The target was the Na+-translocating membrane potential-generating system MpsC domain-containing protein from Sphingomonadales.

Target sequence: MAYAERTTVPYEKTIRDIIALVKKAGAVKVGQMEDGDCLTIIFGLGDRQIKFRVSWEKSPASQRQRARALMLVIKAKLESVESGVETFEQAFLANIVLSDGKTVHERVSGDVQLEYRSGQPAVYLIGGPSE

Starting minibinder: MKLVGKNVFMEFYTEDPDELVDFALEFLEQEGHKAFIKDDSLFVQEGDKTYKIAKKTIEGNNAILKKVETEEVN

The predicted pose of the binder on its target:
Amino acid sequence: MAYAERTTVPYEKTIRDIIALVKKAGAVKVGQMEDGDCLTIIFGLGDRQIKFRVSWEKSPASQRQRARALMLVIKAKLESVESGVETFEQAFLANIVLSDGKTVHERVSGDVQLEYRSGQPAVYLIGGPSE
Amino acid sequence: MKLVGKNVFMEFYTEDPDELVDFALEFLEQEGHKAFIKDDSLFVQEGDKTYKIAKKTIEGNNAILKKVETEEVN
């Protein structure tokens, strides 16, 4: 394996690179938290709070790959906004934090599944219980 | 999710150091944790007990709140 192709960069460096990336895009607040099950990245950009939560296994190789994948996702969304392909809210819609600390995706994903299963429009409740 | 008794790692950064505490506490509350800052240390309440889990550090222009070894307090 070529040295540069299988980086041993600790995931903590990749997280710092994510922080730098979102700060360059205008974020003035960034937080990260990891427990044995999840890595959560949260940042304030514009007048929105954005949260990403990914599974987080007890494996250095998995953690490096998960952090790198997350950085690529965030980078692509920021580039989409910069180029004008998407608005900021379009690119990050699923990850916008609502008043109860859940993201839009967490709030509505069950209702989306119900609509696809039933073929009928679901009732989407944002900022409260969903089902 | 419990913060005590796990290998939890956390860091919070703000450009304005005066905003670090409010940002970190808001996030922890949104995640369902009861937390507060006292004397540059972050404490969480789990059950009837309180634990110190993180400490505030200023590094140049950056304010950082980092996980420390968990310590139960009275």

All structures and effects on binding were predicted computationally, and none was measured.

## Variant 1: positions 11 and 23

With E11→H and F23→M, the binder was predicted to hold the target far less firmly than the starting design did. E11, on the binder's first strand, had formed a salt bridge with target R16 and a backbone hydrogen bond with Q32. F23, on its first helix, had lain against target K29, V30 and G31. The variant could not be placed reliably on the target, so neither substitution could be singled out.

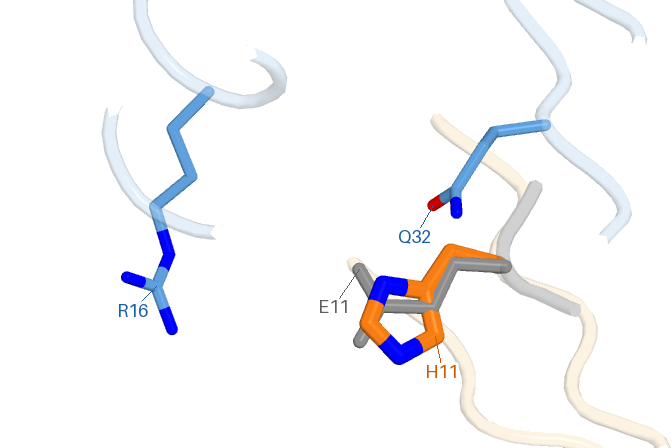
E11→H near target R16 and Q32, with the old side chain in gray, the new one in orange and target residues in blue. Dashes in these pictures mark polar contacts in a single prediction; only those that persist from model to model count as bonds in the text.

## Variant 2: positions 10 and 23

M10→I and F23→M lowered the predicted affinity. On the binder's first strand, I10 rested against target M33 as methionine had. M23 reached only K29 of the stretch that phenylalanine had covered, and binder E15 lost its packing and backbone hydrogen bond with target V28. A flexible methionine may have been a poor substitute for a flat ring over target G31, where the absence of a side chain leaves the backbone exposed.

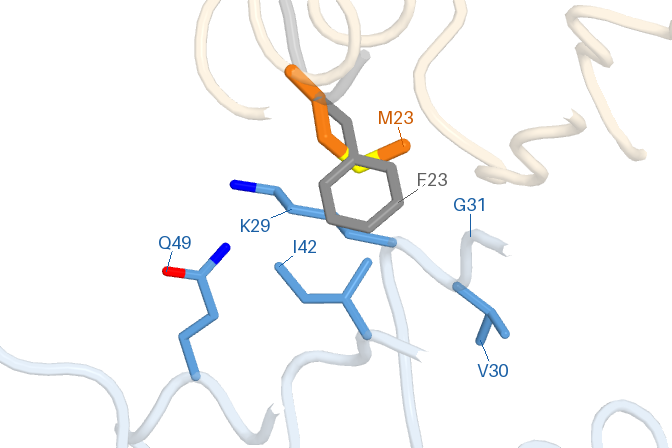
F23→M beside target K29, V30 and G31.

## Variant 3: positions 23 and 27

Modelled binding worsened with F23→I and F27→L. Both replaced aromatic rings on the binder's first helix with smaller aliphatic groups. I23 retained only target K29, while L27 kept target I42 but no longer reached M33 or T40. Binder T14 and E15 also came away from target K29 and V28, respectively. Hydrophobic character alone seemed insufficient on this face of the helix, where the rings had spanned more of the target.

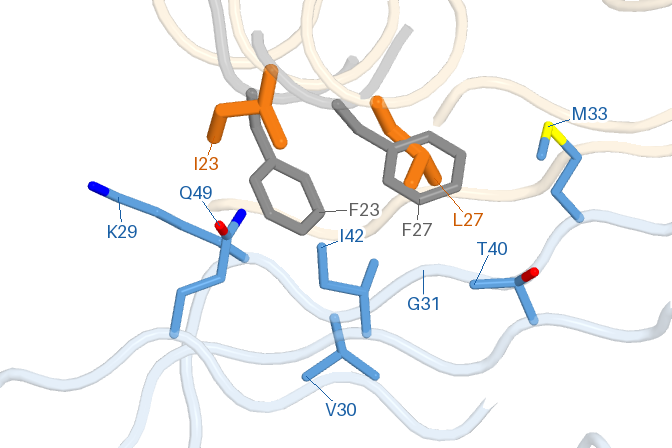
F23→I and F27→L against target K29, V30, G31, M33, T40 and I42.

## Variant 4: positions 3 and 11

With L3→A and E11→D, the binder was expected to grip the target less firmly. L3, in the opening loop, had only grazed target M33, and alanine made no lasting contact. The shorter D11 kept the backbone bond to target Q32 but exchanged the R16 salt bridge for another hydrogen bond to Q32. Binder V8 gained target M33, while M1 lost D35 and F9 lost Q32. The setback could have come from either substitution.

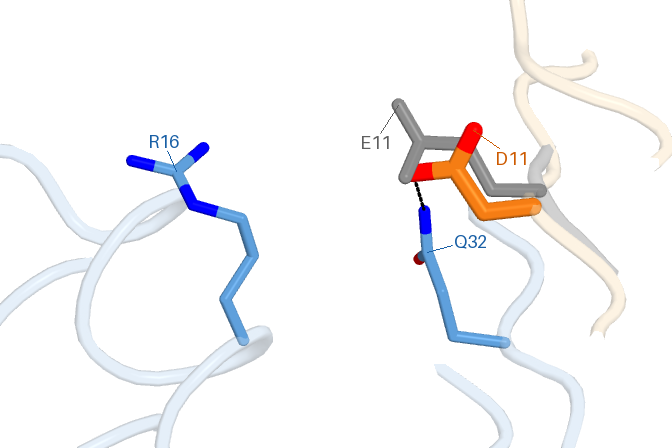
E11→D near target R16 and Q32.

## Variant 5: positions 23 and 30

Predicted affinity fell when F23→G and Q30→H were introduced. Glycine left position 23 without a stable contact, and binder E15 again let go of target V28. Further along the helix, H30 touched target D100 as well as G101, the loop residue that glutamine had met. That addition probably could not offset removal of the ring, especially as glycine also tends to destabilize helices.

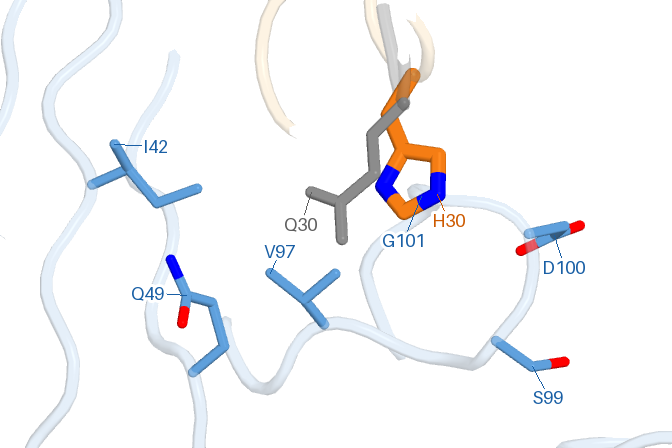
Q30→H near target D100 and G101.

## Variant 6: positions 11 and 31

Computed binding held about level with E11→N and E31→I. N11 gave up the salt bridge to target R16 but kept its backbone bond to Q32 and packed against that residue. I31, on the first helix, traded salt bridges with target K51 and R53 for hydrophobic contact with M33.

Elsewhere, binder V8, Y13 and E26 gained target M33, K23 and Q49, respectively, while E19, F27 and Q30 lost packing against K29, T40 and G101. Gains and losses may have balanced, suggesting that these salt bridges were replaceable. The starting design remained the incumbent.

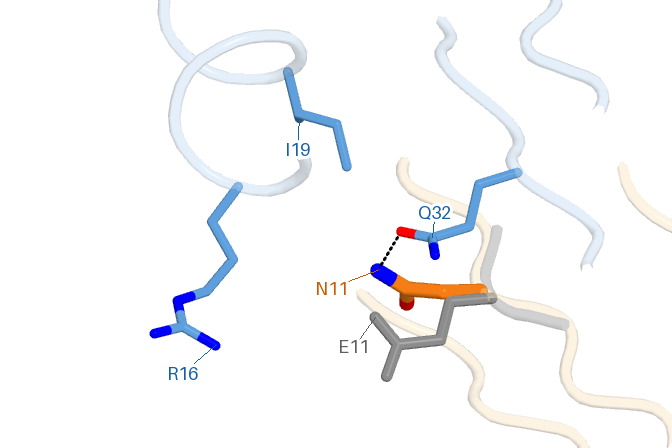
E11→N near target R16, I19 and Q32.

## Variant 7: positions 30 and 31

With Q30→M and E31→Y, the binder's predicted hold on the target weakened. M30 met target Q49 instead of G101. Y31 lay against target M33, T40 and R53 but gave up the glutamate's salt bridges, and binder Y13 added packing against target V30. Since binding had held without those bridges in variant 6, their loss was an incomplete explanation. The bulky ring or the methionine may have fitted poorly.

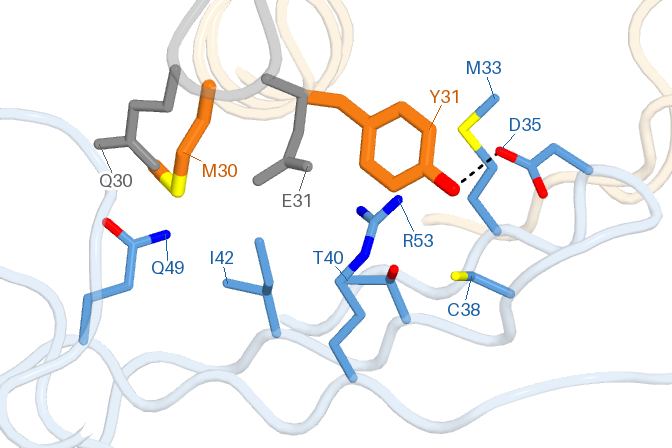
Q30→M and E31→Y near target M33, T40, Q49 and R53.

## Variant 8: positions 8 and 11

V8→I and E11→K raised the predicted affinity. On the first strand, the slightly larger I8 rested against target D35 as valine had. K11 preserved the backbone bond to target Q32 and lost the salt bridge to R16. The contacts did not explain the gain, although they showed that the model could do without an acid at position 11. This variant became the incumbent, and both substitutions were carried forward.

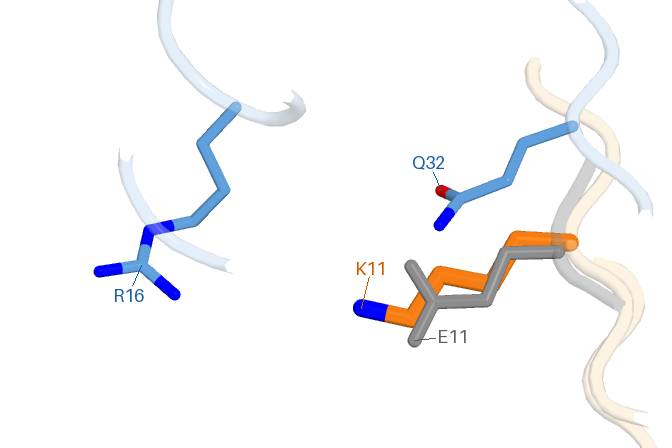
E11→K near target R16 and Q32.

## Variant 9: positions 9 and 14

Modelled binding stayed about the same with F9→R and T14→D. R9 kept the backbone bond to target E34 but lost the ring's packing against Q32 and E34. In the loop after the strand, D14 left target K29 and only brushed K23. Binder E15 lost target V28, while I8 gained M33 and Y13 gained packing and a hydrogen bond with Q32. Backbone pairing, which many side chains can support, may have mattered more at position 9 than the ring. The incumbent stayed.

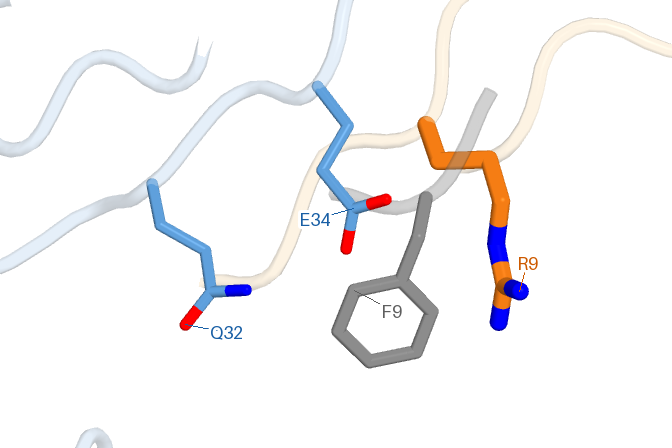
F9→R beside target Q32 and E34.

## Variant 10: positions 13 and 15

With Y13→N and E15→Q, the binder was predicted to hold the target much less firmly. In the incumbent, Y13 had packed against target I19 and V30 and paired its backbone with V30, while E15 had packed and paired with V28. No dependable bound structure emerged for the variant. Replacing a ring with a small polar group on a hydrophobic patch was a plausible cause, but the effect of E15→Q could not be separated.

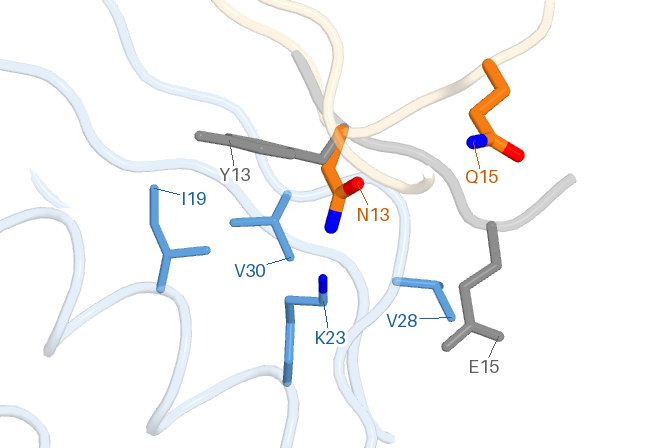
Y13→N and E15→Q near target I19, K23, V28 and V30.

## Variant 11: positions 8 and 69

Predicted affinity rose with I8→E and E69→P. E8 left target D35, packed against K58 and formed a salt bridge with it, and made a backbone hydrogen bond with E34. Binder K6 and N7 added hydrogen bonds to the backbone of target G36 and E34, respectively, which may have secured this end of the strand. Position 69, in a loop near the binder's C terminus, had no persistent target contact before or after, though proline could have acted through the fold. Both substitutions entered the new incumbent.

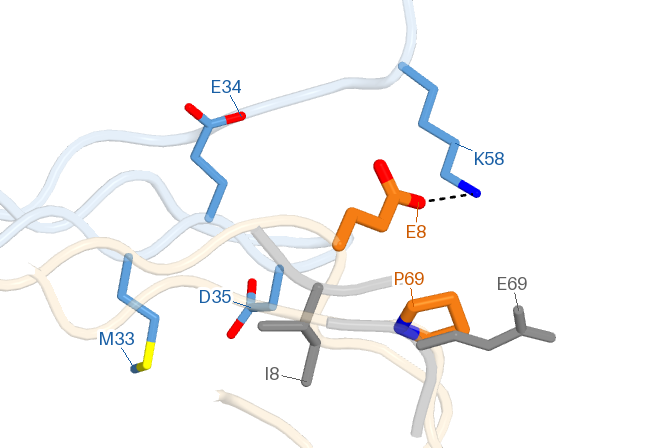
I8→E near target E34, D35 and K58.

## Variant 12: positions 12 and 13

Computed binding worsened sharply with F12→W and Y13→A. The larger W12 extended the first strand's contact from target G31 to M33 and I42. Y13 had packed against and hydrogen-bonded to target K23 and paired its backbone with V30, whereas A13 scarcely reached V30. Binder E15 also lost target V28. Together with variant 10, this suggested a need for a large side chain at position 13, although tryptophan may also have crowded the interface.

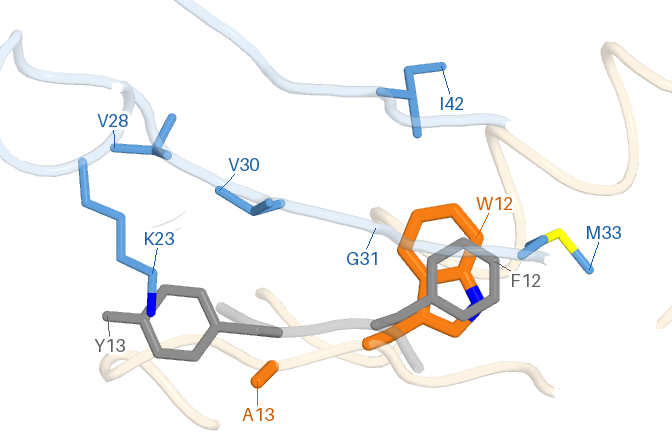
F12→W and Y13→A near target K23, V30, G31, M33 and I42.

## Variant 13: positions 27 and 31

With F27→L and E31→W, the binder's expected grip was far weaker. As in variant 3, L27 kept target I42 but lost M33 and T40. W31 touched target M33 at the expense of the K51 and R53 salt bridges. The backbone-directed hydrogen bonds from binder K6, N7 and E8 disappeared, although Y13 gained target I19 and N62 bonded to K23. A ring at position 31 apparently did not make up for the one removed at 27.

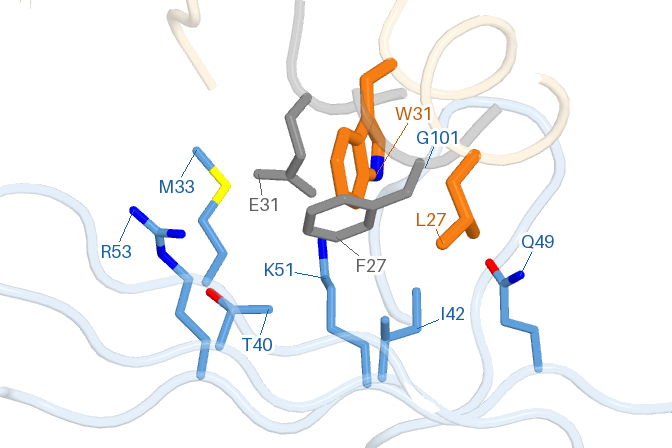
F27→L and E31→W near target M33, T40, I42, K51 and R53.

## Variant 14: positions 13 and 27

Y13→F and F27→R caused a large fall in predicted affinity. F13 kept the backbone bond to target V30 and packed against I19 and V30, but lost K23. R27 touched target I42 and packed against and hydrogen-bonded to Q49, abandoning M33 and T40. Binder K6, N7 and E8 again lost their bonds to the target backbone, while E8 gained packing against D35 and E19 against K29. Placing a charge on the largely hydrophobic patch under position 27 seemed the likelier cause.

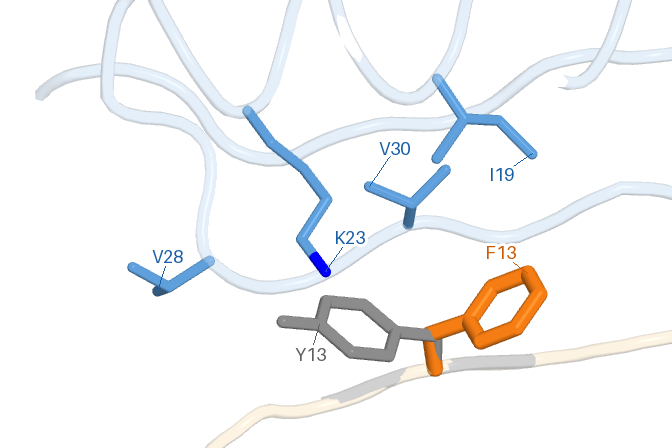
Y13→F near target I19, K23 and V30.

## Variant 15: positions 13 and 30

Modelled binding declined with Y13→F and Q30→V. Lacking the hydroxyl, F13 lost the hydrogen bond to target K23, but it packed against I19, K23 and V30 and kept its backbone pairing. V30 of the binder touched target G101 as glutamine had. These modest changes did not clearly explain the decline. Valine's branched side chain is poorly suited to helices, which may have contributed.

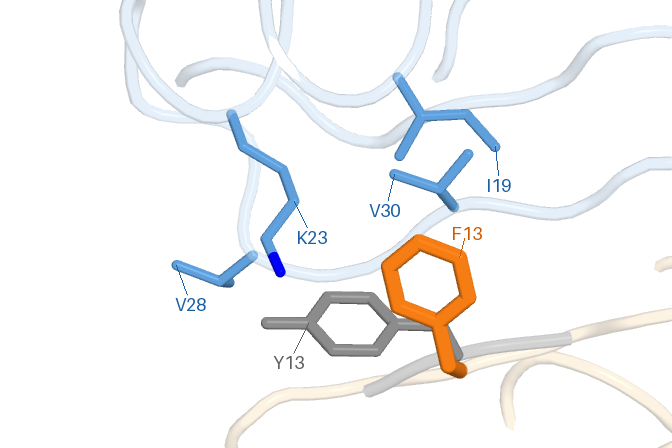
Y13→F alongside target I19, K23, V28 and V30.

## Variant 16: positions 8 and 13

With E8→I and Y13→F, the binder was predicted to hold the target more firmly. The restored I8 returned to target D35, giving up the K58 salt bridge and the E34 backbone bond, and binder K6 and N7 lost their bonds to the target backbone too. F13 packed against target K23 and V30 and stayed paired with V30, while binder K11 gained packing against Q32.

The contacts left the gain largely unexplained, and neither substitution was isolated. The result did suggest that the tyrosine hydroxyl was dispensable, and that the setbacks in variants 14 and 15 owed more to the accompanying substitutions. Both changes were kept.

## What the predictions favored

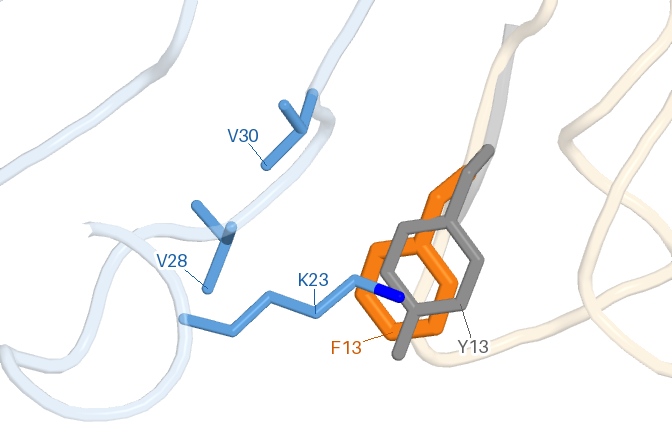
Y13→F near target K23, V28 and V30.

Variant 16 was the best design overall, carrying V8→I, E11→K, Y13→F and E69→P. Its interface was modelled with confidence, and its predicted binding was far better than that of the starting design.

Final sequence: MKLVGKNIFMKFFTEDPDELVDFALEFLEQEGHKAFIKDDSLFVQEGDKTYKIAKKTIEGNNAILKKVPTEEVN

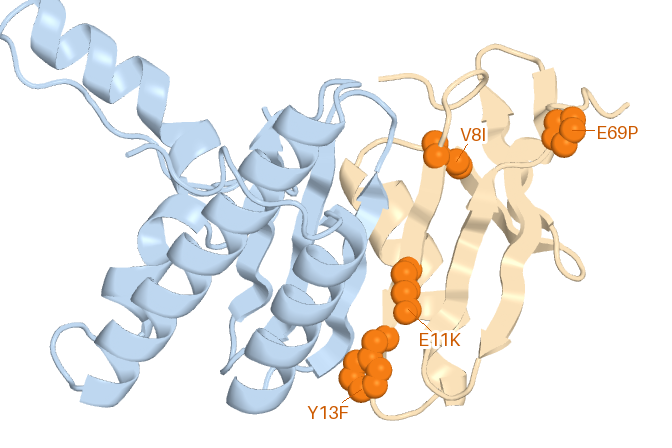
The whole final complex, with the target in pale blue, the binder in pale orange and side chains that differ from the start as orange spheres.

The predictions favored a binder strand running along the target's strand, with backbone bonds from positions 9, 11 and 13 to target E34, Q32 and V30. Position 13 did best with an aromatic ring against target K23 and V30. Positions 9 and 11 were more permissive: arginine was tolerated at 9, and asparagine or lysine at 11. Isoleucine and glutamate each featured in improvements at position 8. Binder M10 and F12 covered target M33 and G31.

On the helix, the predictions favored phenylalanine at 23, over target K29 and V30, and at 27, over M33, T40 and I42. Around these rings, the best design kept Q30 against target G101 and salt bridges from K6 to target D37, E19 to K29, and E31 to K51 and R53.

Substitutions always came in pairs, so advice on any one position remained an inference. With that limit, the predictions argued against shrinking the side chains at 13, 23 or 27, placing a charge at 27, replacing Q30, or adding a bulky aromatic at 31.